# Fitting a Minibinder to a DUF2267 Protein

A phenylalanine stands out from one helix of our target, a DUF2267 domain-containing protein, with small alanines and acidic side chains around it. Let us see what a 94-residue minibinder should offer such a surface. All the structures and binding outcomes here are computed, and none is measured.

Here is the target: MQYDDFIGEVQQRAQLDSREAALSVSRATLTTLSERIDPGQAENLAAQLPDELARFLEDVDDAERFGHGEFVDRVGDREEIDGADAADAAFHARVVVDVLEEAVTGDALEDVKTQLPTDKGYEDLFEVAESDGSPA

And here is the starting binder: SEDFKKLAKYAGRLFGLTPRQVVYAKFYLKFYLKMYMKAGLGKQAPDLLAQALMTFVVKHAGVSKEKVEATVKNMSKEQREELKRLIKIAVKNN

Computed backbone of the complex, before any changes:
Amino acid sequence: MQYDDFIGEVQQRAQLDSREAALSVSRATLTTLSERIDPGQAENLAAQLPDELARFLEDVDDAERFGHGEFVDRVGDREEIDGADAADAAFHARVVVDVLEEAVTGDALEDVKTQLPTDKGYEDLFEVAESDGSPA
Amino acid sequence: SEDFKKLAKYAGRLFGLTPRQVVYAKFYLKFYLKMYMKAGLGKQAPDLLAQALMTFVVKHAGVSKEKVEATVKNMSKEQREELKRLIKIAVKNN
Repeated sequence: MQYDDFIGEVQQRAQLDSREAALSVSRATLTTLSERIDPGQAENLAAQLPDELARFLEDVDDAERFGHGEFVDRVGDREEIDGADAADAAFHARVVVDVLEEAVTGDALEDVKTQLPTDKGYEDLFEVAESDGSPA
Repeated sequence: SEDFKKLAKYAGRLFGLTPRQVVYAKFYLKFYLKMYMKAGLGKQAPDLLAQALMTFVVKHAGVSKEKVEATVKNMSKEQREELKRLIKIAVKNN
């Protein structure tokens, strides 16, 4: 998936007002994800993304251990979306992960899912969305 | 859970949401209910969840506020009761 396609899908699915907002939401989510997962897994995801997004996953620091609530708080603090609350940040992160799952191949995202705790929030975050069978 | 799936699907029929938007509505409503319960707002949760649904439809599904208001105004008694029932079930089972 190319950079423009990724950002366009995030913007459309999250109903964001601008491409800049879609980039900000994507950066906030990918940066927070890189902090939560092992550096090797972040590198595996980054290798399948365009450079403009891969850089957000190229943090080489050790994984931090935090729950889904803290994940959402960090996304909310970073995304810079006026008027967004915690549920909006959770929704934005869910959309980015949904597009990320379509952008990567193989077991890269499955390996990430196996390292996360059995937290219902993380399970819901990575739940595969039903495909849209027919655009109107 | 099936309760949020049923609620989101019914809301999708009322407001013209796409299948993807129905999945996002399900996730959004589950997250809000968790927040309400953690905050000790269990008694208010059915009303707050109904408000969260309207917020999702306008803000995150791109349905105009005017169209949402018209849809709500034109709902039959049976449609209103079914939506309320699905909300109460989702709250009760979580």

That phenylalanine is target F91. The binder meets it with Y24 and F27 from its second helix, and F56 and H60 from its third. We compare each variant with the best design so far, which we call the parent. Mutations are always in the binder.

## The start of the second helix

We begin with R20->K, under which predicted binding is worse. Binder R20, early in the second helix, rests against target R13 despite their shared positive charge. Lysine stays near that charge and loses the packing, while forming salt bridges with target D98 and E102. Arginines can stack through their flat guanidinium groups, and such a contact may be worth more here than the new ion pairs.

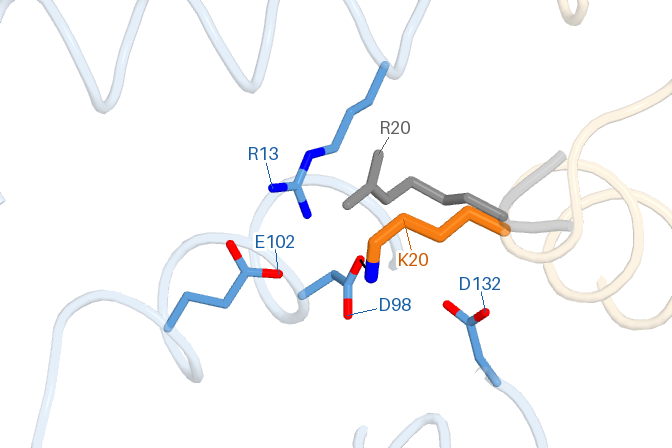
R20->K near target R13, D98 and E102, with the old side chain gray, the new one orange and target residues blue. Here and below, any dashes link polar atoms that lie close in one sampled model; the discussion ignores those that don't recur across predictions.

Next door, the binder bearing P19->K is predicted to outperform the parent. Proline only grazes target D132, whereas lysine lies against target S134. A longer, more flexible side chain may reach the target's tail more easily, and positive charge plausibly suits this acidic neighborhood. We carry K19 forward.

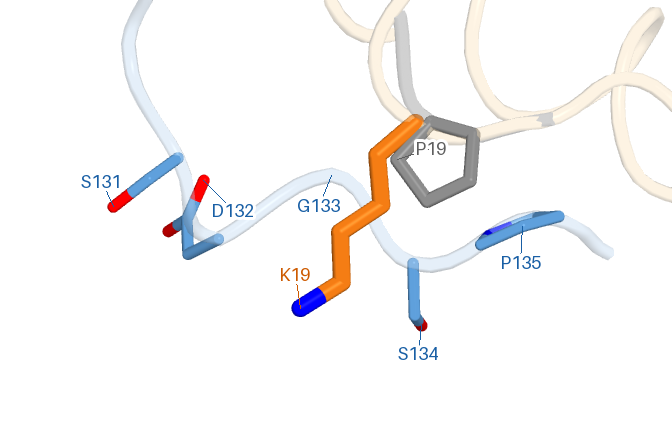
P19->K beside target D132, S134 and P135.

## Around the target's phenylalanine

Modelling places F27->H/H60->T far below the parent. Binder F27 lies across target A90, R94 and D124. Histidine keeps only D124 of those, and hydrogen-bonds to target E127. On the third helix, threonine still touches target F91 but lacks the hydrogen bond from binder H60 to target D88. With both changes made together, we cannot divide the blame.

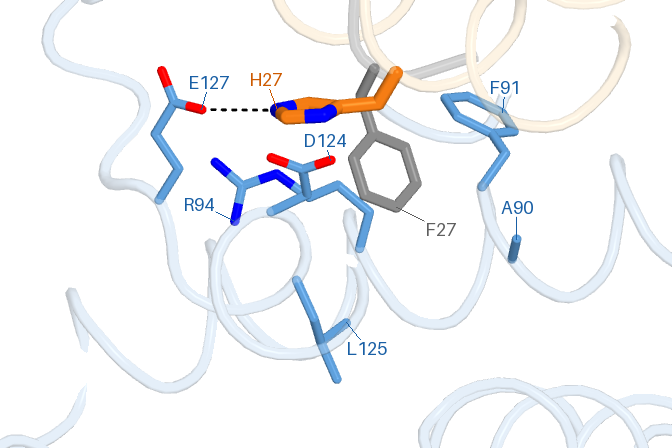
F27->H among target A90, F91, R94, D124 and E127.

## The first helix

Under R13->K, predicted binding is essentially unaffected. This is the binder's own R13, on its first helix, and it merely brushes target A136. Lysine keeps the charge and makes no lasting contact, so there seems little to lose. The parent stands.

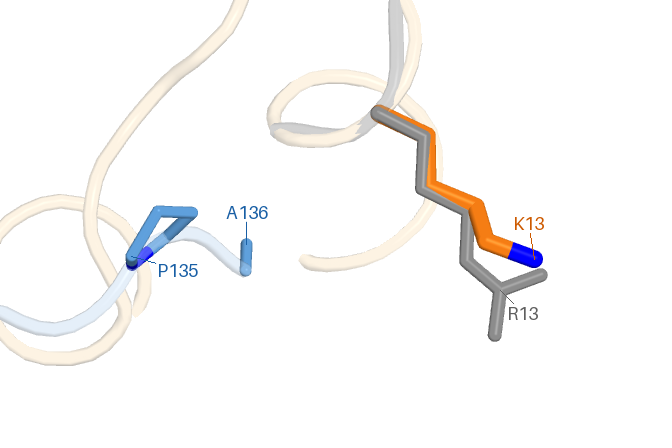
R13->K near target P135 and A136.

The binder bearing R13->N is expected to perform like the parent. Asparagine is shorter and neutral, yet it skims target A136 as arginine does. Apparently neither length nor charge matters much here, and we keep the arginine.

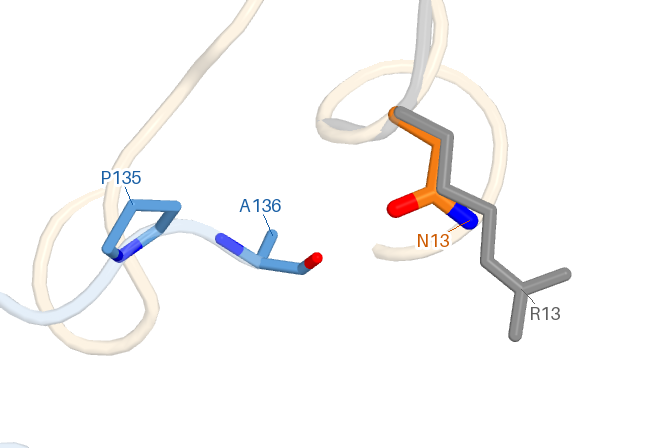
R13->N near target P135 and A136.

The calculation puts K5->R level with the parent. Binder K5, also on the first helix, pairs with target E130 in the starting model, but has no stable partner in the current parent. Arginine finds none either, and K5 stays.

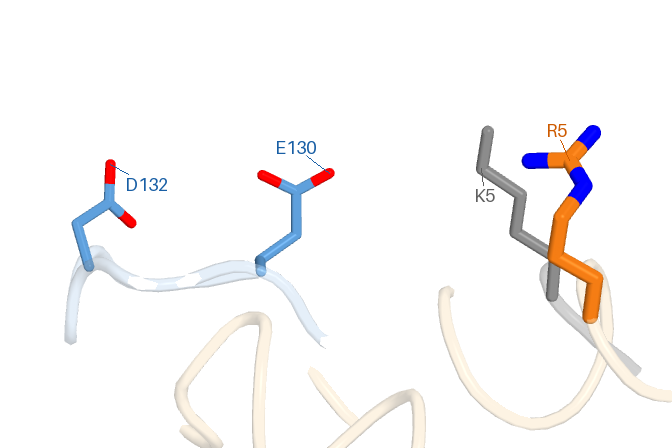
K5->R with target E130 and D132.

## The alanine patch and its acidic rim

Under F31->L/M35->D, modelled binding is far worse. Late in the second helix, binder F31 spans target H68, V72, A86, A87 and A90, and binder M35 leans on target A86. Leucine hardly reaches A90, while aspartate holds on to nothing. Lost packing is a likely cause, and adding negative charge near an acidic surface may contribute.

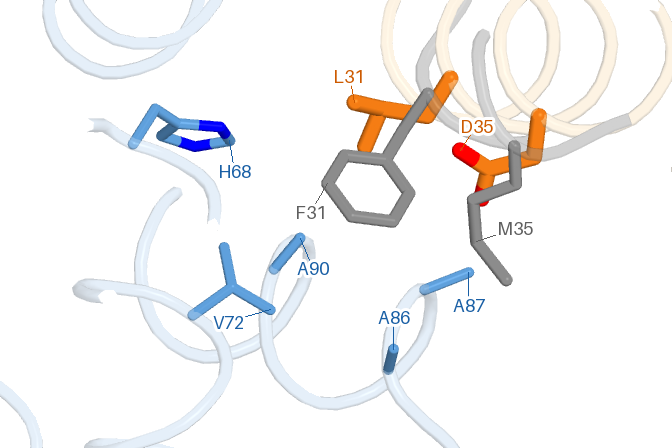
F31->L/M35->D facing target H68, V72, A86, A87 and A90.

The binder bearing H60->N is predicted to underperform the parent. Asparagine preserves both the hydrogen bond to target D88 and the contact with target F91, but no longer packs against D88. This suggests that the histidine ring fills space usefully, and that the hydrogen bond is only part of its job.

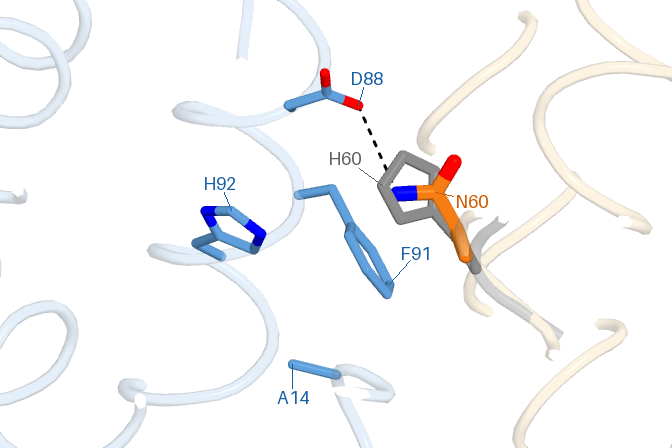
H60->N beside target D88 and F91.

Modelling ranks F27->L below the parent. Leucine still meets target R94 and D124 but loses target A90, and binder H60 stops packing against target D88. New contacts, from binder R20 to target E102 and from binder Y32 to target D85, evidently do not compensate. Being hydrophobic seems insufficient at position 27.

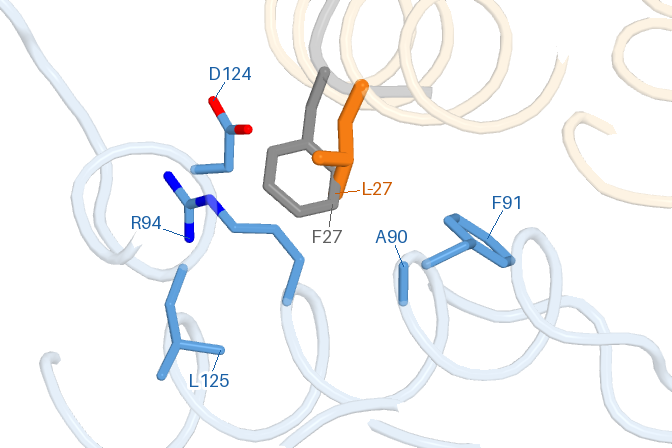
F27->L among target A90, R94 and D124.

Under K26->Y/K59->M, predicted binding is much worse. Binder K26, on the second helix, forms a salt bridge with target E127, and binder K59, on the third, forms one with target D88. Their neutral replacements only graze target E127 and Q15, respectively. The whole binder shifts, taking its K19 off target S134 and its F27 off target A90. The lysines may help position this parent, though we cannot separate their roles.

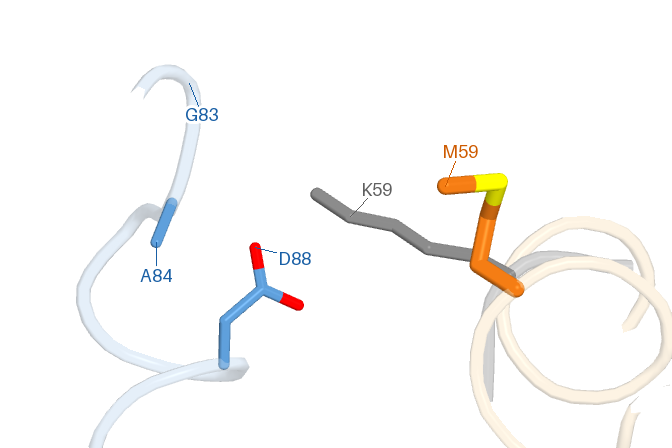
K59->M near target G83, A84 and D88.

## From the target's tail toward the center

The binder bearing G12->V is expected to fall short of the parent. Glycine and valine at this first-helix position both make only glancing contact with target A136, so the contacts do not explain the loss. Perhaps the binder's own fold has little room for a branched side chain.

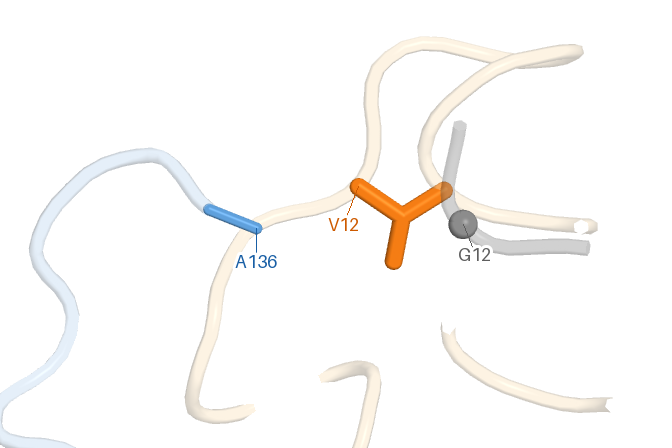
G12->V near target A136.

The calculation places K5->R/F27->A below the parent. Position 5 has no stable target partner either way. Alanine at 27 gives up target A90 and R94 and scarcely reaches target D124. Because K5->R alone makes little difference, the missing bulk at 27 is the probable cause.

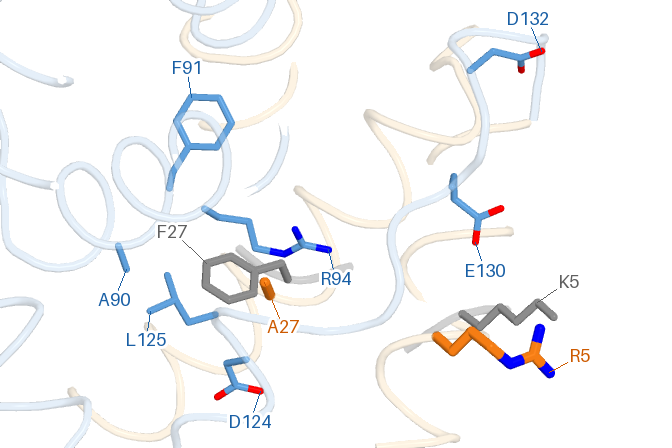
K5->R/F27->A with target A90, R94, D124 and E130.

Under L17->I/T18->G, computed binding is far worse. Both positions lie in the loop leading into the second helix. Their faint contacts with the target's tail, at P135 and A136, disappear, as does the packing of binder H60 against target D88. That seems too little for so large a drop, so an altered loop shape or added flexibility may be involved.

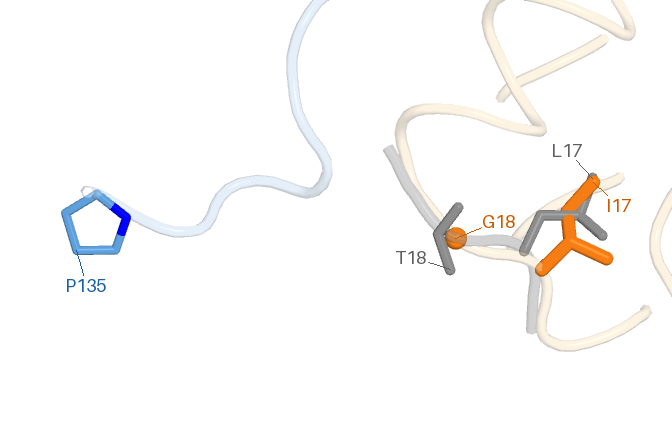
L17->I/T18->G near target P135.

## Along the face of the second helix

The binder bearing F27->V is predicted to outperform the parent. Valine holds target A90 and R94, though it lets go of target D124. Its neighbors adjust: binder K30 gains a salt bridge to target E123 and packs against D124, binder Y28 trades its hydrogen bond with target D88 for packing, and binder K26 loses its bridge to target E127.

Why would valine work where leucine does not? It branches close to the backbone, which may let the helix sit snugly. Notice also that phenylalanine and valine both reach target A90, while histidine, leucine and alanine do not. V27 joins K19 in the parent.

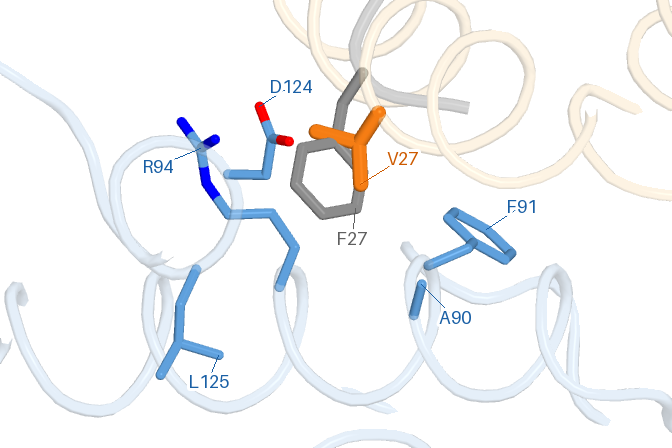
F27->V among target A90, F91, R94 and D124.

Modelling places F31->E/Y32->K above the parent. Glutamate loses target H68 and V72 but still covers target A86, A87 and A90, presumably with its methylene groups. Lysine keeps tyrosine's contact with target A87 and replaces its hydrogen bond to target D85 with a salt bridge. Elsewhere, binder R20 gains a bridge to target E102, while binder K59 loses its bridge to target D88. The pairing with D85 is an attractive explanation, but neither mutation is tested alone. We carry both forward.

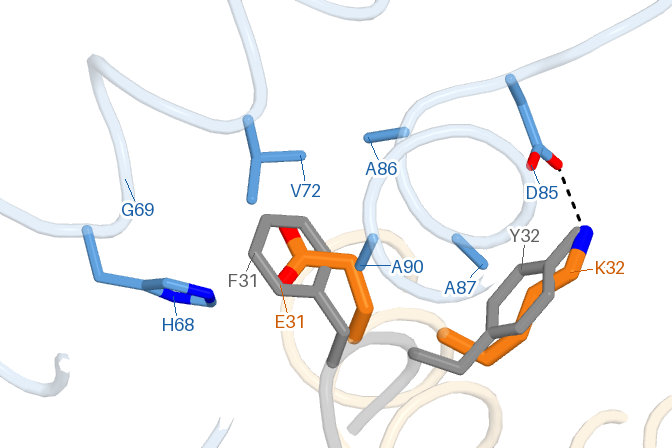
F31->E/Y32->K facing target D85, A86, A87 and A90.

Under Y28->F, predicted binding is about the same. Either ring rests on target A87 and D88. The tyrosine in this parent no longer hydrogen-bonds to D88, which may be why its hydroxyl is dispensable. Y28 stays.

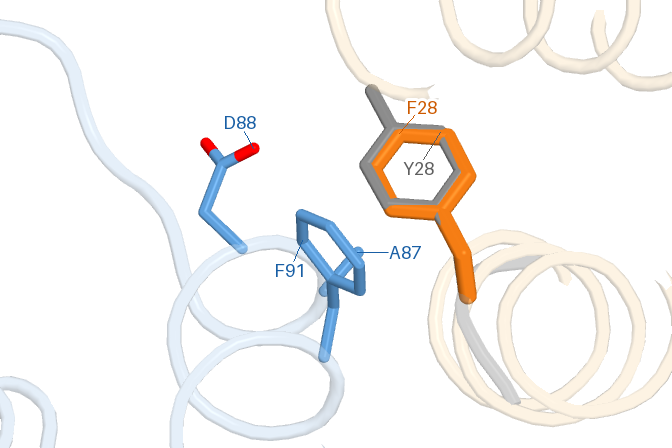
Y28->F beside target A87, D88 and F91.

The binder bearing V27->A is expected to underperform the parent. In this parent, valine touches target A90, R94 and D124, and alanine retains only R94. New contacts elsewhere, including a salt bridge from binder R20 to target D98, do not make up the difference. Again, a methyl group looks too small, and we keep valine.

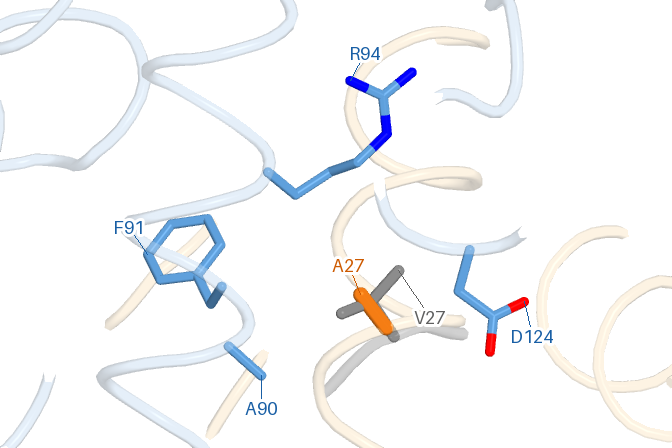
V27->A among target A90, R94 and D124.

## The whole interface

The best design carries P19->K/F27->V/F31->E/Y32->K. It is predicted to bind far better than the start, and its interface is modelled with confidence.

Here is its sequence: SEDFKKLAKYAGRLFGLTKRQVVYAKVYLKEKLKMYMKAGLGKQAPDLLAQALMTFVVKHAGVSKEKVEATVKNMSKEQREELKRLIKIAVKNN

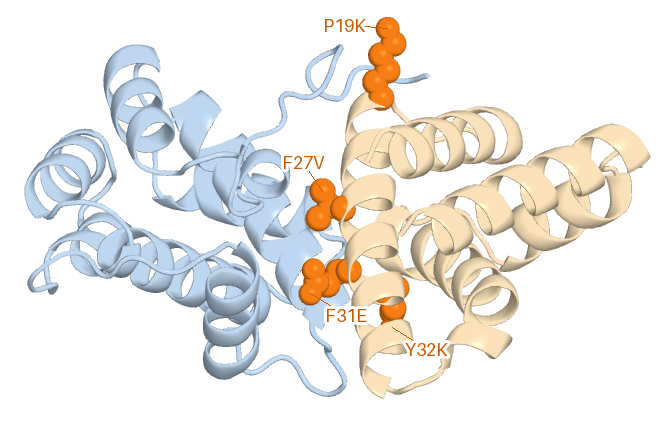
The final complex, with the target pale blue, the binder pale orange and side chains that differ from the start as orange spheres.

So what does this target want? The predictions favor a helix laid across its alanine patch, with binder Y24, F56 and H60 surrounding target F91, although the first two are never varied. At binder position 27 they prefer a compact, branched side chain that reaches target A90 and R94. At 28 either tyrosine or phenylalanine serves, and at 60 they prefer histidine, hydrogen-bonded to target D88.

Around that center, they favor glutamate at binder 31 covering the alanines, together with lysine at 32 facing target D85. Toward the other end of the helix, they favor lysine at 19 and arginine at 20.

They argue against leucine or alanine at binder 27 and valine at 12. They also disfavor the paired changes that shorten 31 and 35, neutralize 26 and 59, or alter the loop at 17 and 18. And since an added salt bridge can accompany either a gain or a loss in predicted binding, always check what packing is given up for it.